# Shaping a nanobody against an AfsR/SARP family regulator

The starting design was a nanobody (VHH) of 116 residues, modelled against a largely helical surface of an AfsR/SARP family transcriptional regulator from Coprococcus comes. Every structure and effect described here was computed, and none was measured.

Target sequence, possibly one domain of the protein: MSDHLPVLKVRLFGGFSASYGEIPVSFGRNTTTKAMKLLQILLYHGDTGISRDKLLDELYGREELADAANNLRVTAHRLKKIIVDAGLPSHDYINIKKGIYRWDAPMPTEVDAHQFKVLSKDVQTCTDKVKSWHFLRRSV

Starting nanobody: QVQLVESGGGLVQPGGRLRLSCAASGFTFSKIDAQWYRQSPGTERELVAAIEADDGSTDYGDSVKGRFTISRDNAKTTVYLEMNSLKPEDTATYYCSALYDGDQYWGRGTQVTVSS

This is the structural model for those sequences.
Amino acid sequence: MSDHLPVLKVRLFGGFSASYGEIPVSFGRNTTTKAMKLLQILLYHGDTGISRDKLLDELYGREELADAANNLRVTAHRLKKIIVDAGLPSHDYINIKKGIYRWDAPMPTEVDAHQFKVLSKDVQTCTDKVKSWHFLRRSV
Amino acid sequence: QVQLVESGGGLVQPGGRLRLSCAASGFTFSKIDAQWYRQSPGTERELVAAIEADDGSTDYGDSVKGRFTISRDNAKTTVYLEMNSLKPEDTATYYCSALYDGDQYWGRGTQVTVSS
């Protein structure tokens, strides 16, 4: 079996953008600020995921907990559809299990923040870190 | 065509109990996240209770915790709100809501009045 799905490349630093097989992905103006922030947080945490409580804290801070929990629920549901409508393969990209929200994609997903975390853990990659900043790293 | 129909509202004395039902049709019921909201005249609609499709986890508004219970019956494709120890402050129109396939759907509501 050969997995020939193109790579989803995501930039989180310097402004959010994504490409799938080198074709820019547009989430359109139907995507709310909360939905876009949620997407970016899930991509940042990757397959490790983030607990619901931490996610509520990052998205809503000190807001009423019940309202925030419901708002997250609504936002996550809408985001699942927004991702597929943006032209990615049909799939349930947001896995929610036992209170953990996880990015779950059928294609390889490369996120610039992940490359930075990998590079910063490897002393031998100082040169690679500079190269990554030129090609993959954000300007902000 | 999807539809949510609430029932079970009515007039009840303080301290009383009611059970609201929300019959869901046209959905793949196992995939819906369900909620109850309520609204009193002059106020914004507020969340009362929610139950997730994925793991059955529940959330409740602070003013109803310990008194209200949301549940679902997959065989009857129905969402319930068990309301105990009712207070005059619980007087409102109660709305069933479903999150399904990226959209949010609403019932027409059922009136609950708590008065002596």

Residues are numbered sequentially along each chain, not by an antibody scheme, and belong to the nanobody unless assigned to the target.

The starting interface centred on target R73. D33 in CDR1 lay against it, E52 and D59 in CDR2 formed salt bridges with it, and D59 also paired with target R52. L99 in CDR3 rested on target R73, V74 and H77. From the framework, Y37 hydrogen-bonded to target N70, and L47 leaned on the same residue.

Each candidate was made from, and compared with, the best design so far, called the parent.

## 1. Q35->T + G102->Y

Q35 in CDR1 grazed target N70 and R73, while G102 in CDR3 brushed target H77, R78 and K81. The predicted effect was strongly negative, and the parent was kept. No reliable pose emerged, and the loss could not be assigned to either mutation alone.

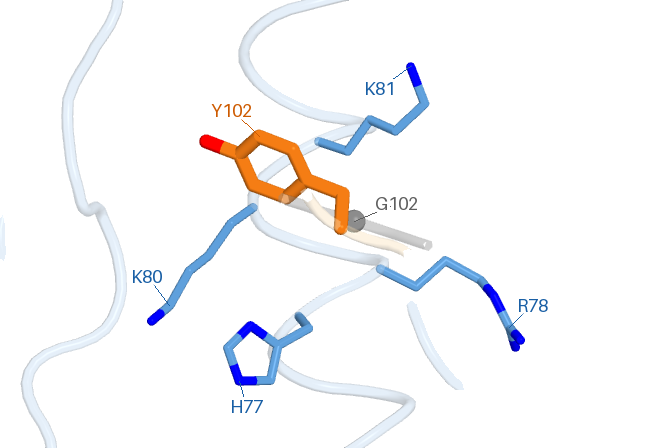
G102->Y near target H77, R78, K80 and K81, with the old residue gray, the new one orange and target residues blue. Each close-up shows one of several predicted models, with close polar atoms joined by dashes; the text goes by what most predictions agree on, which may be fewer bonds.

## 2. G102->S

Here the same peripheral glycine alone was replaced, by a small polar residue. Predicted affinity fell, and the mutation was dropped. The nanobody could not be placed with confidence, so contacts offered no explanation.

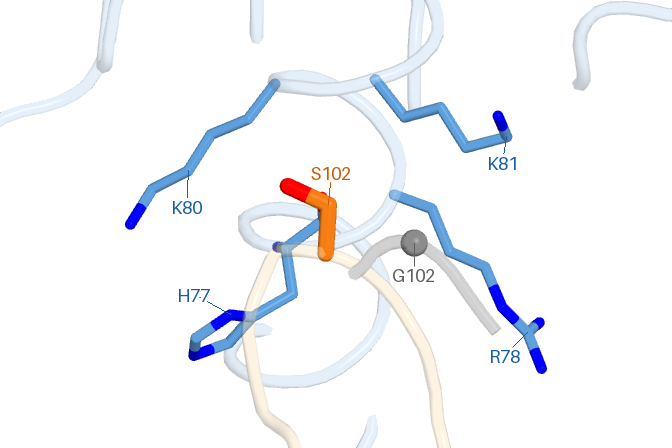
G102->S beside target H77, R78, K80 and K81.

## 3. S57->Y + Y100->H

S57 in CDR2 had no lasting contact, and Y100 in CDR3 only skimmed target H77. The modelled interface improved, and this candidate became the parent.

Y57 lay against target R52, while H100 remained as marginal as its predecessor. E52 gained a salt bridge to target R52, A50 met target R73 and D55 met target K97, although D33 and E52 lost their packing against target R73. Aromatic rings pair well with arginine's flat guanidinium group, which may explain the gain, but neither mutation was tested alone.

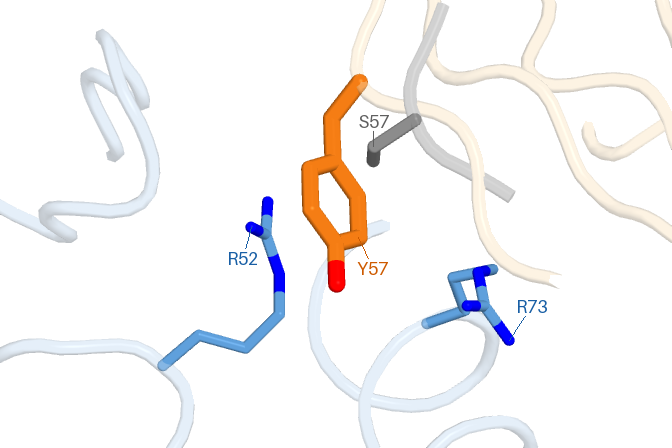
S57->Y with target R52 and R73.

## 4. G102->D

This mutation put a negative charge where glycine had lightly touched target H77, R78 and K81. It was predicted to weaken binding greatly and was discarded. No dependable pose was found; nearby positive charges were apparently not enough to make an acid suitable.

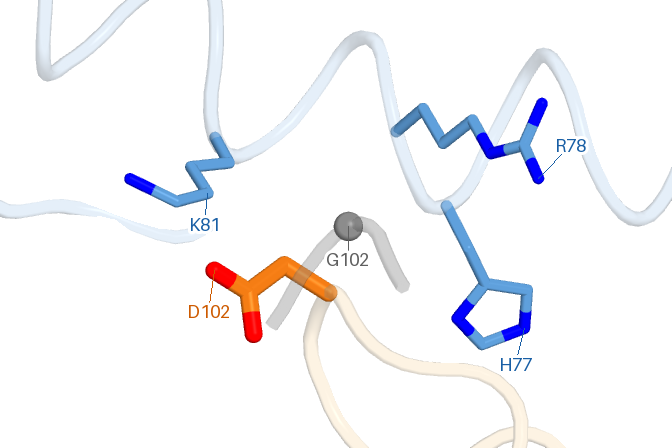
G102->D near target H77, R78 and K81.

## 5. G102->S

Serine was tried again beside target H77, R78 and K81, now with Y57 and H100 present. The modelled interaction got much weaker, and the parent stood. The pose was again uncertain. Serine may have cost glycine's backbone freedom without reaching a compensating contact.

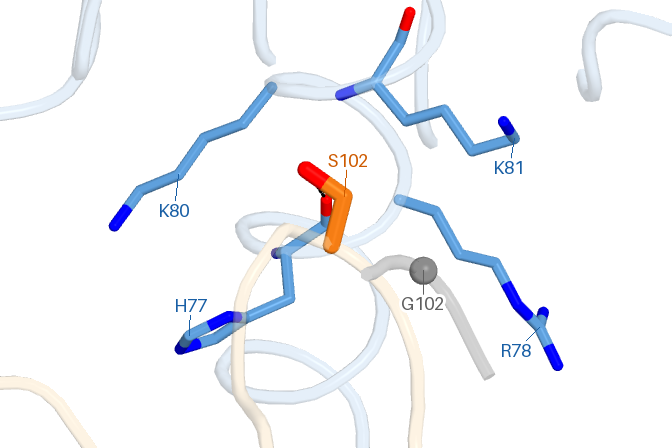
G102->S with target H77, R78, K80 and K81.

## 6. Y57->E + H100->T

Y57 had rested on target R52, and H100 had grazed target H77. Predicted affinity fell sharply, so both parent residues stayed. Although no trustworthy pose resulted, one possibility is that charge could not replace the ring's broad surface. The threonine may also have contributed.

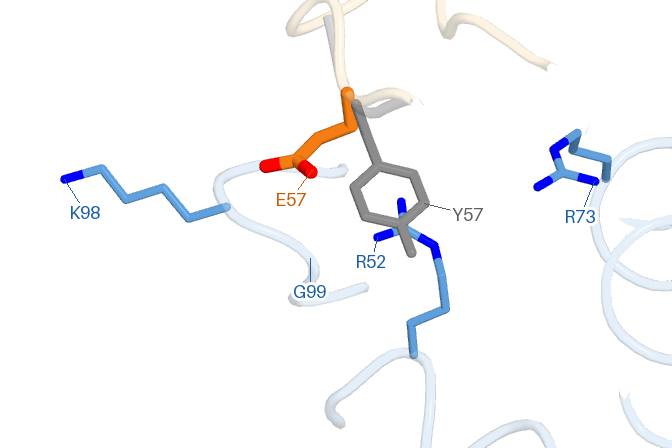
Y57->E laid onto the parent's pose, near target R52, R73, K98 and G99.

## 7. D55->Y + L99->N

D55 in CDR2 had lain against target I96 and K97 and hydrogen-bonded to the backbone of target K98 and G99. L99 had covered target R73, V74 and H77. The modelled interface deteriorated severely, and the candidate was set aside without a credible pose. Losing either the backbone-binding carboxylate or the hydrophobic leucine could account for this.

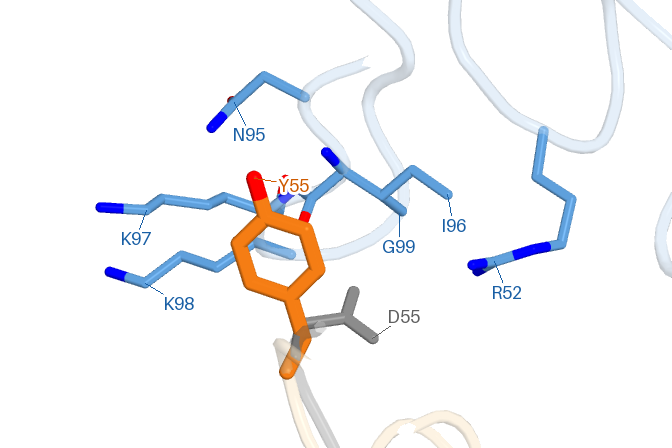
D55->Y laid onto the parent's pose, beside target R52 and N95 through G99.

## 8. D55->N + Y57->F

These mutations removed the charge of D55, by the target's K98–G99 loop, and the hydroxyl of Y57, by target R52. The predicted effect was negative, and neither was kept. The pose was unresolved, but since both shapes were nearly preserved, at least one of the altered polar groups probably mattered.

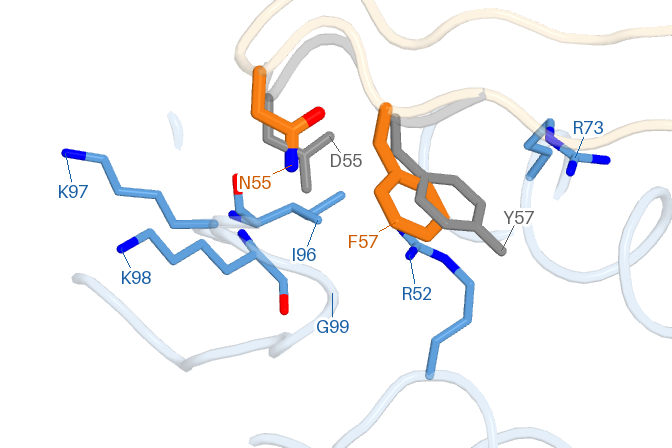
D55->N + Y57->F laid onto the parent's pose, with target R52, R73 and I96 through G99.

## 9. G102->Q

A longer polar side chain replaced the glycine bordering target H77, R78 and K81. The modelled interaction got weaker, leaving the parent unchanged. Q102 reached target K81 and D54 met target K97, but A50 left target R73 and D55 lost its hydrogen bond to the backbone of target G99. Those losses may have outweighed the gains.

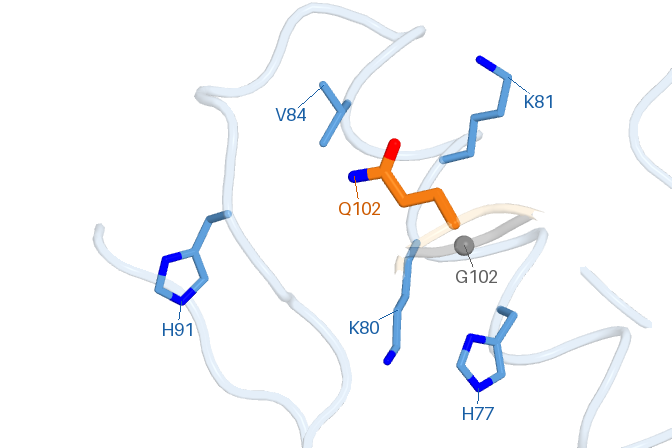
G102->Q near target H77, K80, K81 and V84, with the parent laid onto the new pose.

## 10. E52->Y + D59->P

Both acids had formed salt bridges with target R73, and E52 had another with target R52. Predicted affinity rose, making this the new parent.

The pose shifted. Y52 lay against target R73 and hydrogen-bonded to target N70 and to the backbone of target A69 and N70. P59 settled on target A66 and A69, and L47 also reached target A66. D33 and D54 now supplied the salt bridges to target R73. In exchange, packing was lost between D33 and target H77, A50 and target R73, and D55 and target K97.

The pair probably succeeded because it added close contact along the helix while other acids took over the arginine. The separate contributions remained unknown.

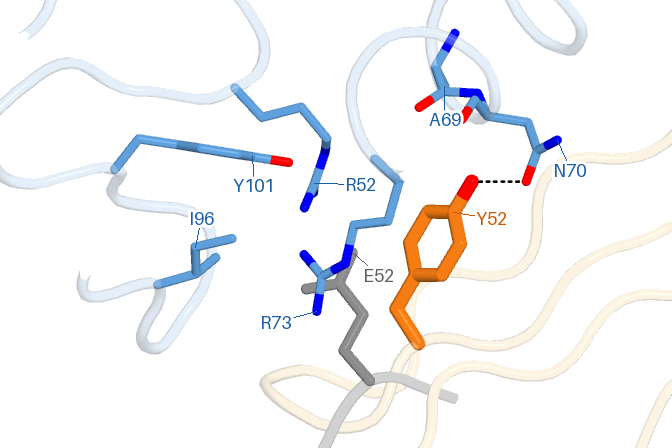
E52->Y among target R52, A69, N70 and R73.

## 11. D54->T + P59->D

D54 in CDR2 had paired with target R73, touched target I96 and K97, and hydrogen-bonded to the backbone of target K98 and G99. P59 had sat on target A66 and A69. The pair was predicted to weaken binding greatly and was rejected. No pose was convincing, but a carboxylate would plausibly suit two alanines poorly, and threonine cannot form a salt bridge.

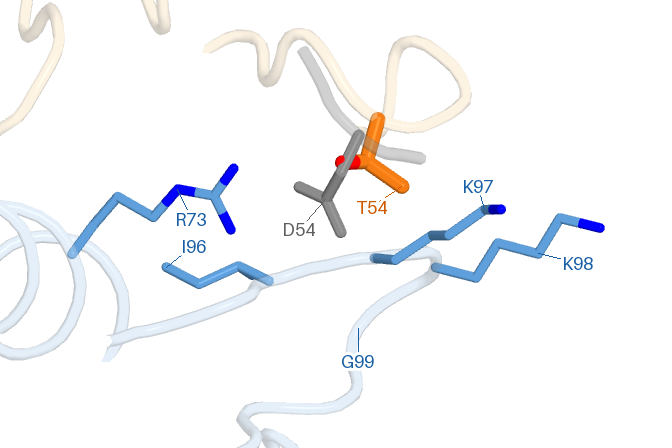
D54->T laid onto the parent's pose, near target R73 and I96 through G99.

## 12. D55->E + L99->S

In this parent, D55 formed a salt bridge with target R52 and touched target K98, while L99 covered target R73, V74 and H77. Predicted affinity fell steeply, and both mutations were dropped. E55 held no stable contact, S99 merely brushed target V74, and D54 lost target I96. The longer acid may have fitted poorly, and serine was probably too small to replace leucine.

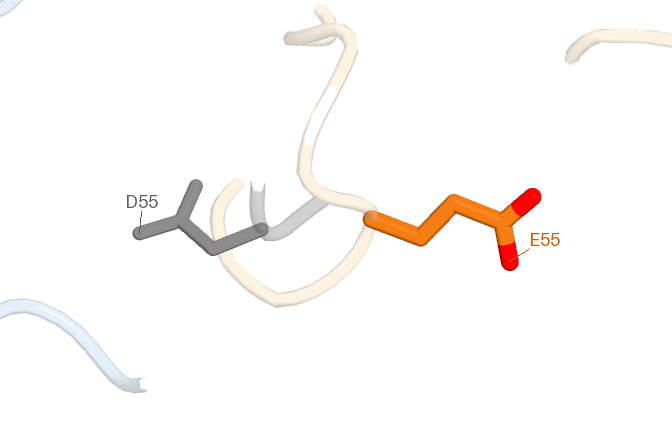
D55->E with the parent laid onto the new pose and no target residue close enough to draw.

## 13. D54->N + D55->I

The two aspartates had paired with target R73 and R52, respectively, and both had contacted target K98. The modelled interaction got far weaker, so the parent remained. The candidate lacked a reliable pose, plausibly because CDR2 had lost two negative charges facing a basic surface.

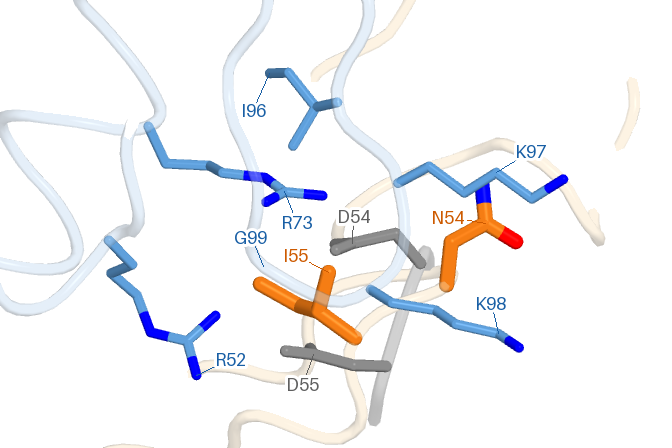
D54->N + D55->I laid onto the parent's pose, with target R52, R73 and I96 through G99.

## 14. D33->N

D33 had lain against target R73, formed a salt bridge with it and hydrogen-bonded to target H77. The predicted effect was strongly negative, and aspartate was retained. No confident placement emerged. Because asparagine is almost the same size, this single mutation pointed to the charge as the important feature.

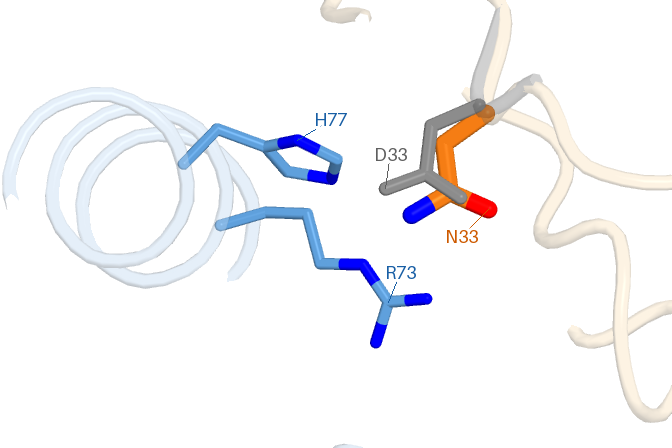
D33->N laid onto the parent's pose, beside target R73 and H77.

## 15. D54->N + P59->L

D54 had linked target R73 with the target's I96–G99 segment, and P59 had covered target A66 and A69. The modelled interface deteriorated greatly, and the candidate was discarded. N54 made no persistent contact, L59 kept only target A69, and Y52 lost its hydrogen bond to the backbone of target N70. Either the missing charge or the loss of proline's compact ring could have been responsible.

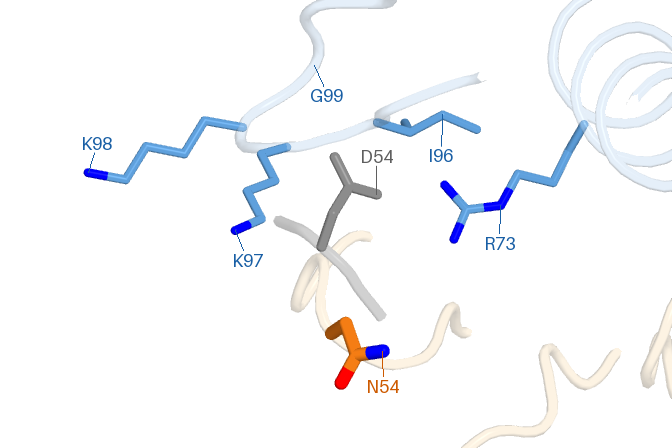
D54->N with target R73 and I96 through G99.

## 16. G102->Y

G102 still made only glancing contact with target H77, R78 and K81. Tyrosine was predicted to strengthen binding, and the candidate became the parent.

Y102 lay against target K80 and K81, whose long aliphatic stems probably suited its ring. The same mutation had appeared in candidate 1, but alongside Q35->T and before the pose shifted. Either difference could explain the opposite outcomes.

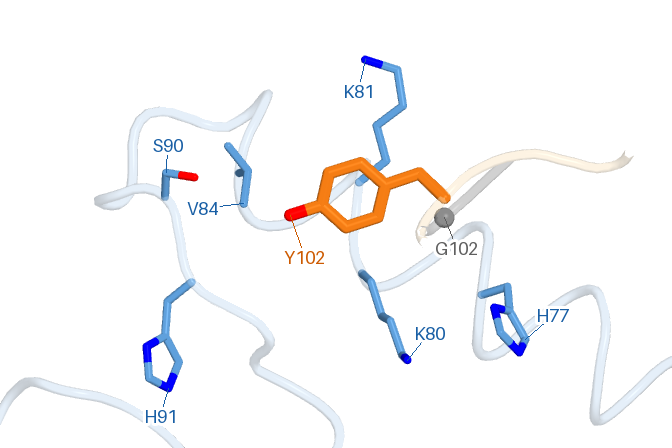
G102->Y near target H77, K80, K81 and V84.

## 17. D101->N

D101 in CDR3 had hydrogen-bonded through its own backbone to target H77. Predicted affinity was essentially unchanged, and the parent was kept. N101 made the same bond, presumably because it did not depend on the side chain's charge.

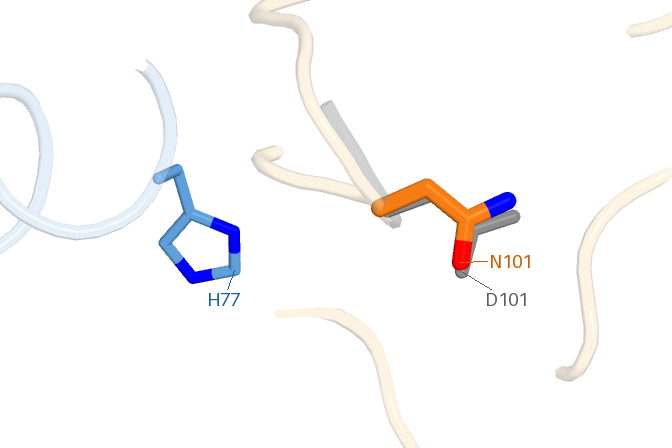
D101->N beside target H77.

## The resulting design and what the target favored

Candidate 16 was the best overall, carrying E52->Y + S57->Y + D59->P + Y100->H + G102->Y. Its predicted binding was far better than that of the starting design, and its interface was modelled with moderate confidence.

Final sequence: QVQLVESGGGLVQPGGRLRLSCAASGFTFSKIDAQWYRQSPGTERELVAAIYADDGYTPYGDSVKGRFTISRDNAKTTVYLEMNSLKPEDTATYYCSALHDYDQYWGRGTQVTVSS

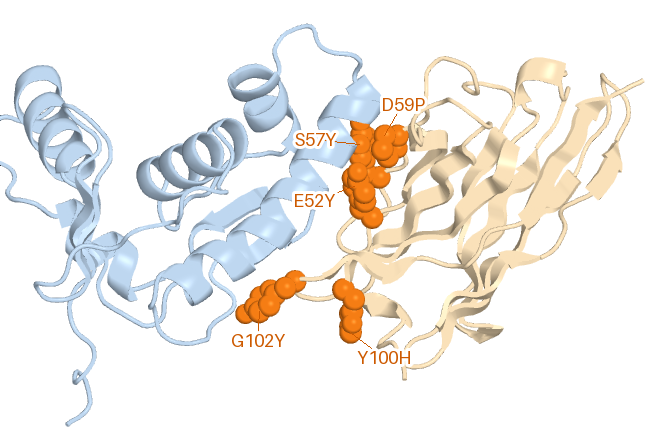
The whole final complex, with the target pale blue, the nanobody pale orange and side chains that differ from the start as orange spheres.

The predictions favored short acids facing the target's arginines: D33 and D54 at target R73, and D55 at target R52. The evidence was clearest for D33, the only one of these mutated alone.

Around these charges, they favored tyrosines: Y52 at target N70 and R73, Y57 at target R52, and Y102 at target K80 and K81. Nonpolar P59 covered target A66 and A69, and L99 covered the patch around target V74, while framework Y37 and L47 held target N70. Position 101 contributed through its backbone and tolerated asparagine.

The predictions disfavored neutralizing D33, as well as every combination that replaced D54, D55, Y57, P59 or L99. Serine, aspartate and glutamine at position 102 also fared poorly in the parents where they were tried. Negative charge was therefore no general recipe for this basic surface: the models favored well-placed aspartates surrounded by aromatic and nonpolar packing.